# A nanobody against a Chloroflexota lipoyl-binding domain

The binder covered a surface built around an exposed β-strand edge, with acidic side chains on one flank and loops rich in proline and hydrophobic residues on the other. This surface belongs to a lipoyl-binding domain-containing protein from Chloroflexota. All structures and binding effects described here were computed, not measured.

Target sequence: MKTIIGVEPPMIEVYAPKLFPTLSIYDTLTVEKWYVEENDVIQPGDLLVSLETPPGFFDIPTPPSITAPHHVIQILVAEGDQARLGDLLIRLEPFSVNEQA

Starting nanobody: QVQLQESGGGTVQPGGSLKLSCSAAPELTLSSYFVGWFRQAPGQEREFVAGISWRGDSTYYADSVKGRFTISRDNAMNAVYLQMNSVKAEDTAVYYCAAVKGRRFIVGSEPYLYWGQGTQVTVSS

Predicted structure:
């Protein structure tokens, strides 16, 4: 059994962003579609979720800070539900593939 | 080469009315786009005024113009209009129309907007 004592994997939280700053015409967003499910392993650059807005659909990719595989821990807003700007959408943790060796 | 053209600007008295038009060349079919009106007064940032969805069934207004301005779309004329009623001195600005290119975007990239060249609206006694 190999355990890294005293270190917990950092939680990455992705929030509903301000979309089209110059078009500040709305403060709620509708989740159109999740491209991932809880317990999925995702890669840098993968799309996470699509938000429906008046101008169109906005795809949120994994944050640029993510450079290694991550595990989807929790999705907080279901398809068809609304999120406000700044609401938490999804929680991720690093996926420790190499730590198992 | 002009993709969007505003017209209908001019001088109007406070409390008066003015109708702005935004038209596009045939290759830019406005019924396929979200179209918005923006304005910029001297020394200020460009601000959103009104918008209309690509389906034409949803309209959006800045709080400062809600109840006074009406945006509408005429697909046969390939045009979008801004009816300005009960105008105030603070409505003085150059008014621009813009169309959002595409319907699916990636957060973190800036969607390209087709812009008009602007039309001046001046509210004065």

Numbering runs sequentially along each chain, without an antibody scheme. At the start, the binder's CDR3 paired backbone to backbone with target F57 and D59, while CDR1 and CDR2 lay against the target turn at P54 and P55. Each step edited the best binder so far, called the parent sequence.

1. R103→Q and F105→L changed the paired stretch of CDR3. Both old residues made backbone hydrogen bonds to target F57, and F105 also bonded to target D59 and rested on F58. Predicted affinity declined sharply from that of the parent sequence. No reliable binding pose emerged, which the old contacts do not readily explain, since both new residues can make the same backbone bonds.

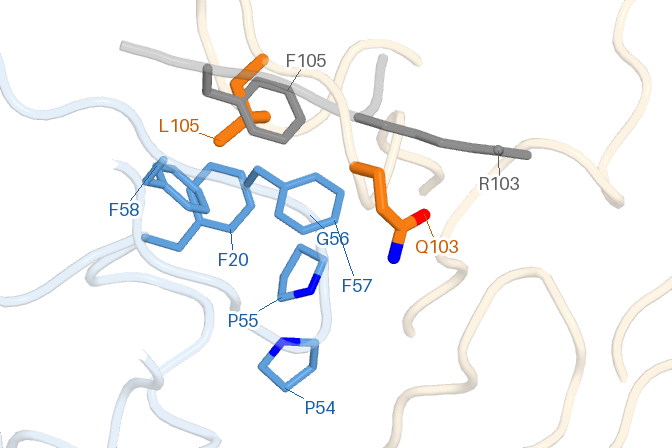
R103→Q and F105→L are laid onto the earlier pose near target F57 and F58, with old side chains gray, new ones orange and target residues blue. In every panel, a dashed line is a polar contact in that particular model; the text follows the consensus of the predictions, so the two can differ.

2. F34→P replaced a CDR1 ring lying against target P54 and P55, and I106→G removed a CDR3 side chain touching target P61. Per the model, the pair probably impaired recognition severely. The binder could not be placed with confidence. Proline may have distorted the backbone, or glycine loosened CDR3, in addition to any lost packing.

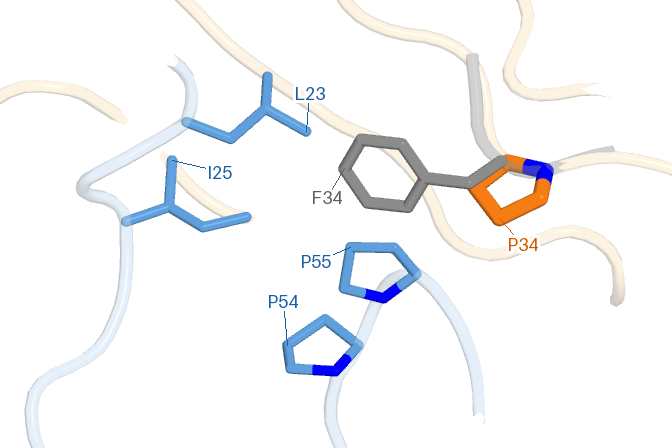
F34→P is laid onto the earlier pose beside target I25, P54 and P55.

3. R104→K was combined with I106→Y. R104 formed salt bridges with target E32 and D59, hydrogen-bonded to target Y35 and S50, and lay along target F57 and D59, while I106 touched target P61. For this variant, predicted binding deteriorated greatly, and its position on the target was uncertain. Lysine keeps the charge but may not reach all the partners of arginine's broad guanidinium group; the bulkier tyrosine could also have contributed.

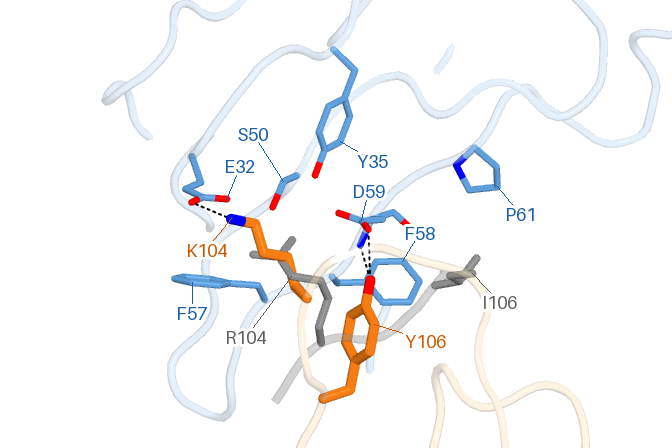
R104→K and I106→Y appear with target E32, Y35, S50, D59 and P61.

4. G102→F added a ring where glycine only grazed target P55, and F105→L shrank the side chain resting on target F58. Predicted affinity improved, and the variant became the parent sequence. F102 made a backbone hydrogen bond to target P55 and packed along the target from P55 to F58, while L105 kept its predecessor's contacts. Some packing disappeared elsewhere, including binder F48 against target L23. Filling the space beside the turn plausibly outweighed this, although the edits were not separated.

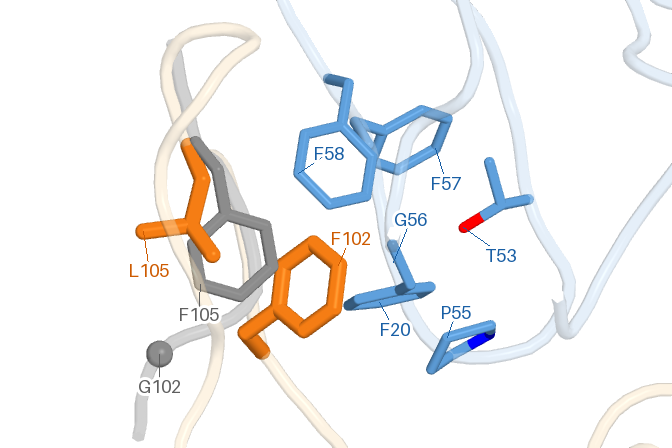
G102→F and F105→L are shown against target P55, G56, F57 and F58.

5. K101→V and L113→I altered CDR3 residues that brushed target P55 and L23, respectively. Per the model, they probably enhanced recognition, and both were carried forward. V101 had no lasting target contact, but I113 and binder W115 now packed against target L23, and binder E110 met target P21. Binder W54 lost a hydrogen bond to the target P54 backbone. Closer seating against the loop carrying target L23 may explain the gain.

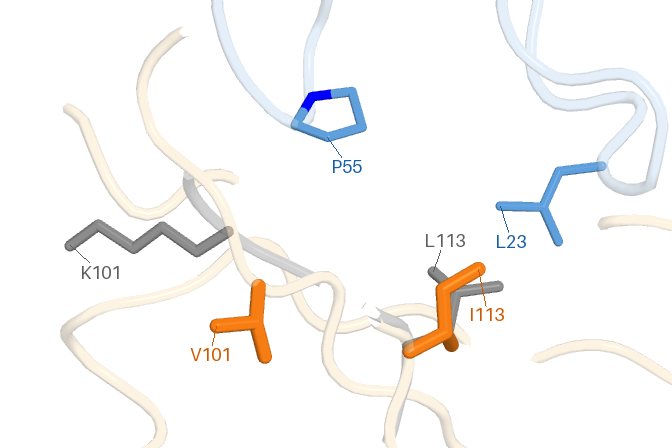
K101→V and L113→I are drawn with target L23 and P55.

6. W54→D and Y60→V removed two CDR2 aromatics. W54 hydrogen-bonded to the target P55 backbone and leaned on target F57, while Y60 touched target P54. Modelled binding deteriorated, so the parent sequence stayed. V60 still reached target P54, and binder R55 gained a bond to that residue's backbone, but D54 made no steady contact. Losing aromatic surface, or adding negative charge near an acidic target surface, may have been the cost.

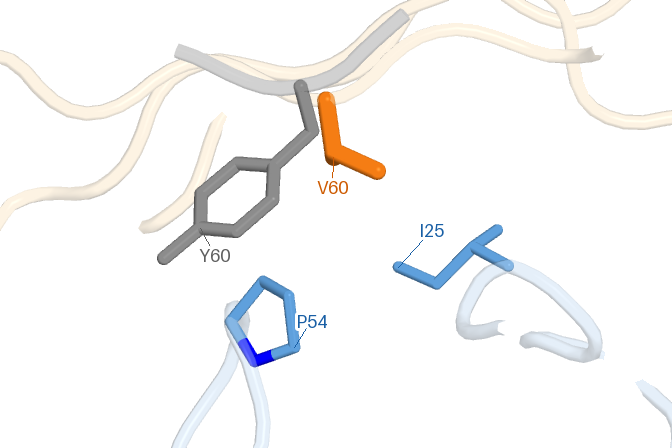
Y60→V is shown beside target I25 and P54.

7. R104→K shortened the residue engaging target E32, Y35, S50 and D59, and L105→S put a small polar group where leucine covered target F58. Computed affinity fell far below that of the parent sequence. No dependable pose was found. The edits may have weakened both the polar network and the packing that flank the paired backbone.

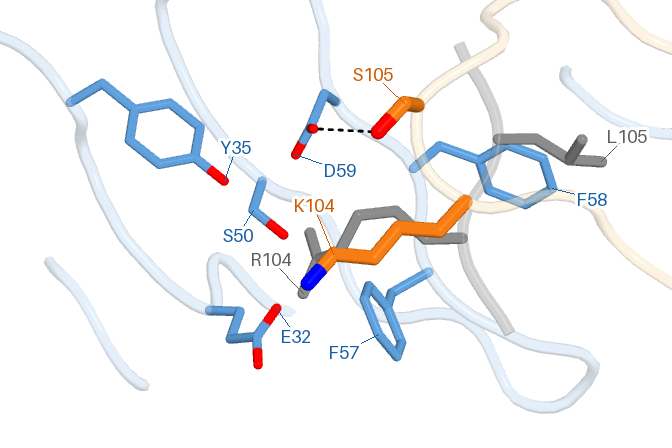
R104→K and L105→S appear among target E32, Y35, S50, F58 and D59.

8. F102→R, R103→S and Y112→P came together. F102 lay against target F20, P55, G56 and F58, R103 paired with the target F57 backbone, and Y112 had no regular partner on the target. Per the model, the combination probably impaired recognition. S103 kept the backbone bond and P112 stayed off the interface, but R102 only skimmed target P55. Lost hydrophobic packing at 102 seemed the likeliest cause.

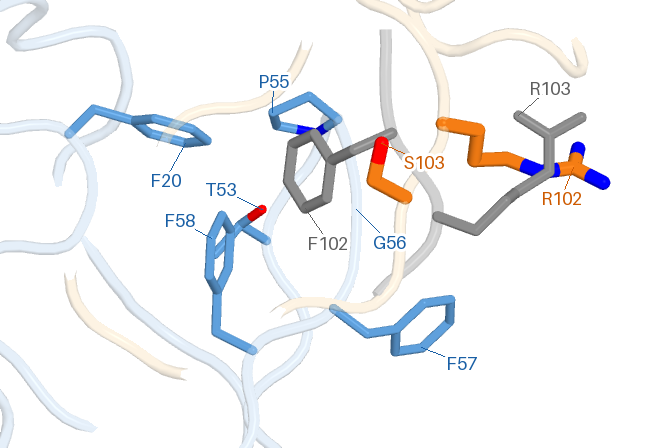
F102→R and R103→S are drawn near target F20, P55, F57 and F58.

9. W54→Y, S58→A and R103→Q spanned CDR2 and CDR3. W54 bonded to the target P55 backbone and touched target F57, S58 had no steady contact, and R103 paired with the target F57 backbone. Predicted binding improved, making this the parent sequence. Y54 touched the target only lightly, A58 remained free and Q103 kept the pairing. Binder R55 gained a bond to the target P54 backbone, and binder V107 exchanged target L19 for F58, so the benefit may have been indirect. Q103 and L105, unfavorable together in step 1, now coexisted, suggesting that their effect depended on the surrounding sequence.

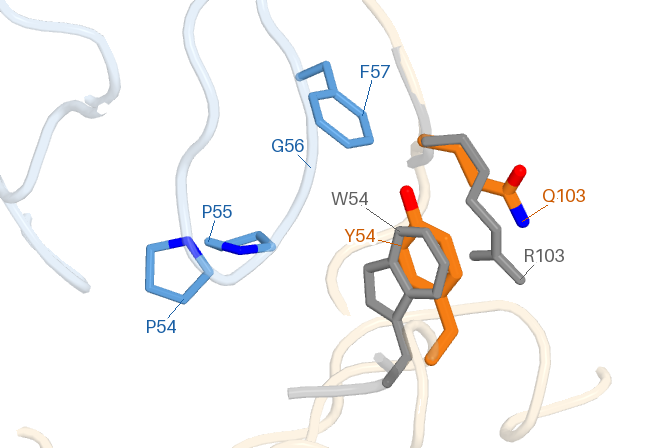
W54→Y and R103→Q are shown with target P54, P55, G56 and F57.

10. V107→A trimmed a residue nestled among target P17, F58, D59 and I60 and paired with the D59 backbone. I113→N made the side chain on target L23 polar. Expected affinity declined steeply, and the binder had no well-defined placement. Both edits removed nonpolar surface, which probably helped hold this part of CDR3 down.

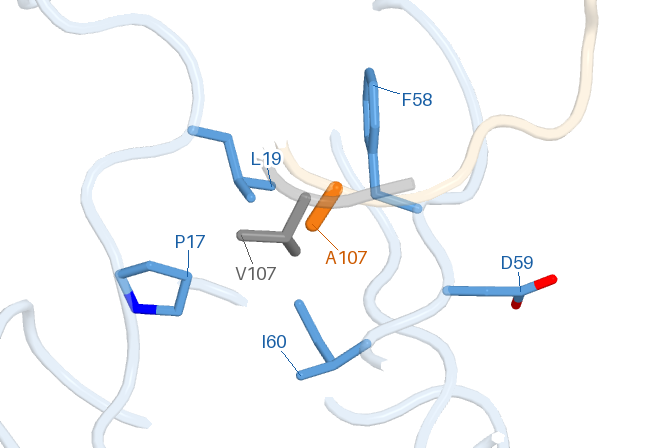
V107→A appears among target P17, L19, F58, D59 and I60.

11. L105→V shortened the side chain on target F58, and P111→L replaced a proline against target F20. Per the model, these edits probably impaired recognition. V105 retained the backbone bonds and packing, whereas L111 touched target F58 instead of F20, and binder I113 left target L23. Without the rigid proline, the loop may have settled differently.

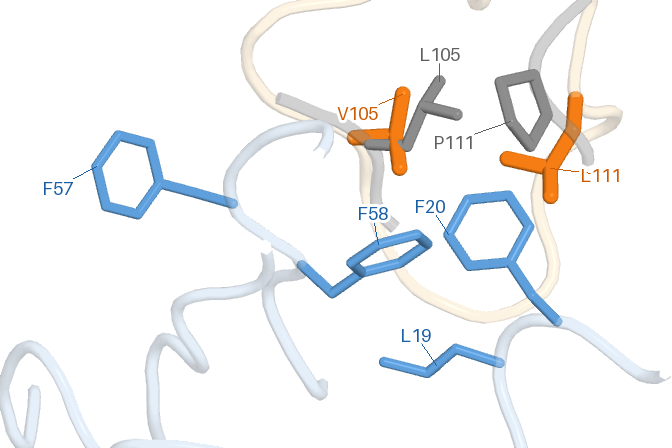
L105→V and P111→L are drawn beside target F20, F57 and F58.

12. V100→L enlarged a residue touching target P55, and F102→I replaced the ring against target F20, P55, G56 and F58. For this variant, modelled binding deteriorated markedly. I102 kept the same neighbors, but L100 turned to target L23, which binder I113 no longer touched, and binder R55 came off target F57. The longer leucine may have displaced I113, or isoleucine may have filled the space at 102 less well.

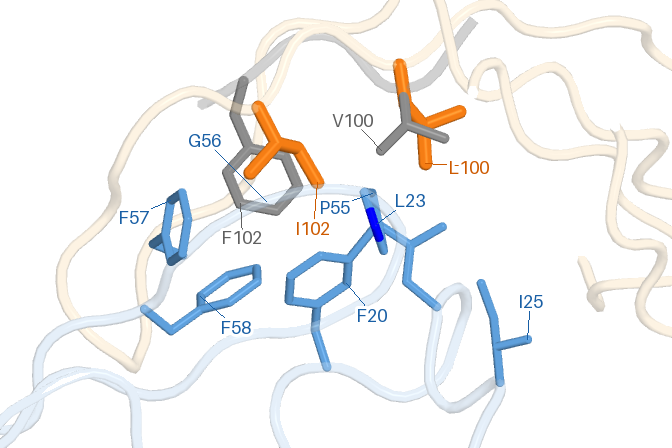
V100→L and F102→I are shown with target F20, L23, P55 and F58.

13. Y60→P removed a ring lying on target Y26 and P54, and L105→Q placed an amide over target F58. Predicted affinity dropped well below that of the parent sequence. Q105 preserved the strand contacts, but P60 lost touch with the target. Although binder S53 and A58 reached target P54, binder R55 lost its bonds to the target T53 and P54 backbone and its packing on F57. A CDR2 reshaped by proline would account for this large decline.

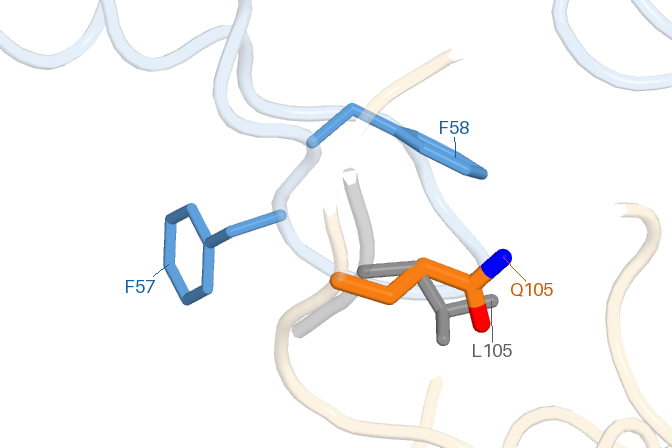
L105→Q appears next to target F57 and F58.

14. F34→H changed the ring against target I25, P54 and P55, and E110→I replaced the residue touching target P21. Per the model, the pair probably impaired recognition greatly. H34 hydrogen-bonded to target Y26 and still met the turn, but no longer touched I25. I110 made no stable contact, and binder V107 lost target F58. The new hydrogen bond apparently could not compensate for the lost packing.

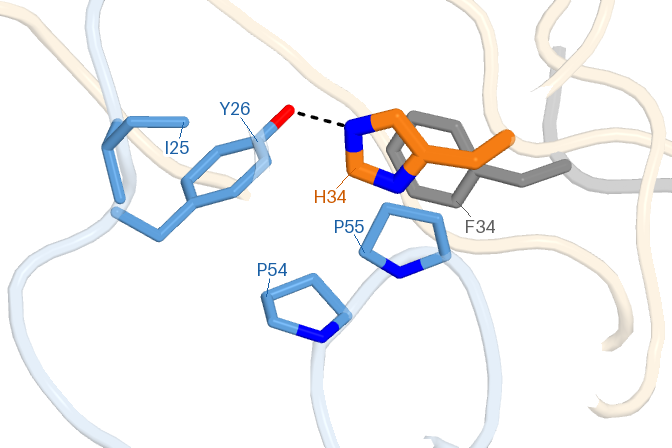
F34→H is drawn with target I25, Y26, P54 and P55.

15. R55→L accompanied Q103→Y. R55 formed a salt bridge with target E52, bonded to the target T53 and P54 backbone and lay on target F57, whose backbone paired with Q103. Computed binding deteriorated sharply. Y103 kept the pairing and added packing on target F57, but L55 had no lasting contact, and binder V107 lost target F58. Removal of the arginine's polar network was the most plausible reason.

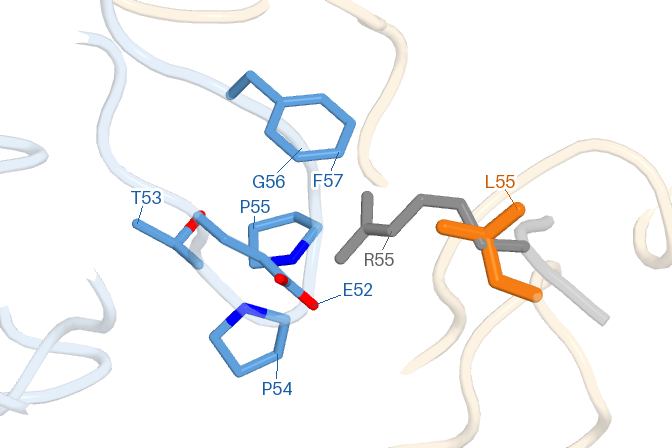
R55→L is shown near target E52, T53, P54 and F57.

16. R104→K, at the contact with target E32, Y35, S50 and D59, was paired with I106→V, beside target P61. Predicted affinity showed a large decline, and no convincing complex emerged. Because the valine substitution was mild, and every variant with K104 had fared similarly, suspicion fell on the lysine, though it was never tested alone.

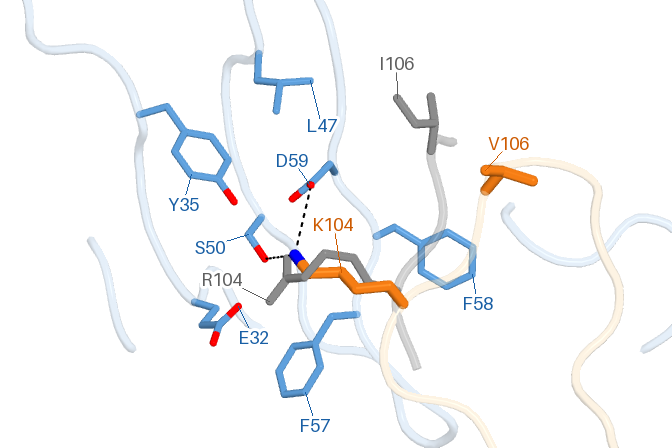
R104→K and I106→V appear with target E32, Y35, L47, S50 and D59.

17. R55→E reversed the charge facing target E52, L105→V shortened the residue on target F58, and V107→R put a long cation among target P17, F58 and I60. Per the model, recognition was probably severely impaired. The pose could not be established. Repulsion at 55 and crowding at 107 were both reasonable explanations.

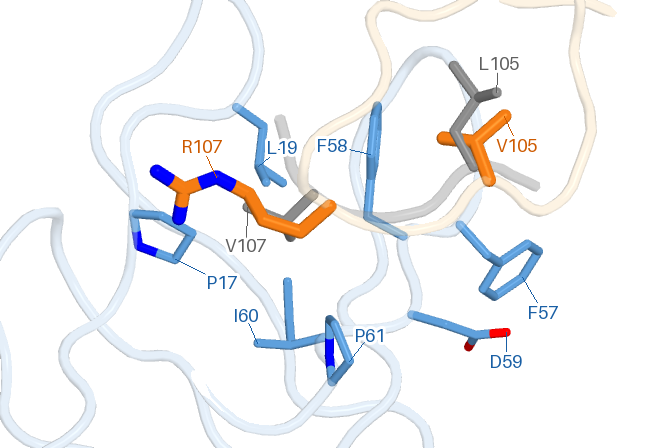
L105→V and V107→R are drawn among target P17, F57, F58, D59 and I60.

18. Y54→F, Y60→W and F102→Y exchanged one aromatic for another at each site. Y54 grazed target P55 to F57, Y60 rested on target Y26 and P54, and F102 met target F20, P55, G56 and F58. Predicted binding deteriorated greatly. F54 packed against target F57, but W60 lost target Y26, Y102 only brushed target P55, and binder R55 lost its bonds to the target backbone. The added hydroxyl may have fitted poorly in the nonpolar site at 102, though the CDR2 changes could matter as much.

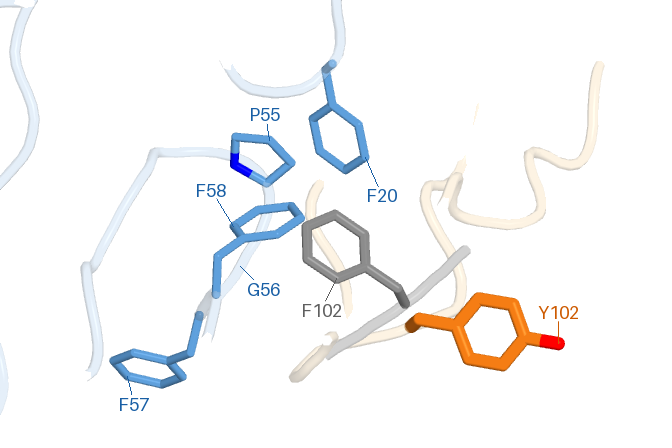
F102→Y is shown beside target F20, P55, G56, F57 and F58.

The best design was the one made in step 9, carrying W54→Y, S58→A, K101→V, G102→F, R103→Q, F105→L and L113→I. Its interface was modelled with confidence, and it was predicted to bind far better than the starting nanobody.

Final nanobody: QVQLQESGGGTVQPGGSLKLSCSAAPELTLSSYFVGWFRQAPGQEREFVAGISYRGDATYYADSVKGRFTISRDNAMNAVYLQMNSVKAEDTAVYYCAAVVFQRLIVGSEPYIYWGQGTQVTVSS

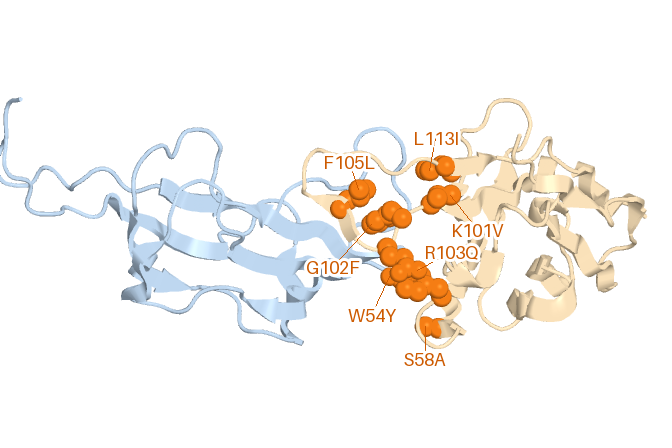
The final complex shows the target in pale blue and the binder in pale orange, with side chains that differ from the start as orange spheres.

Against this target, the predictions favored a CDR3 whose backbone at 103, 105 and 107 pairs with target F57 and D59. Along that stretch they favored phenylalanine at 102 between target F20 and the turn, arginine at 104 for target E32, Y35, S50 and D59, and hydrophobic L105, I106 and V107 against the strand. Binder P111 and I113 covered target F20 and L23. Outside CDR3, the preferred binder kept arginine at 55 for target E52 and the neighboring backbone, with aromatic F34 and Y60 around target P54.

Since edits always came in groups, these preferences for single positions remain inferences. The predictions argued against replacing either arginine, even with lysine at 104, against proline at 34 or 60, and against polar or charged side chains at the hydrophobic contacts. The predicted gains came in steps that filled lightly touched sites or adjusted their neighbors while leaving the strand pairing and both arginines in place.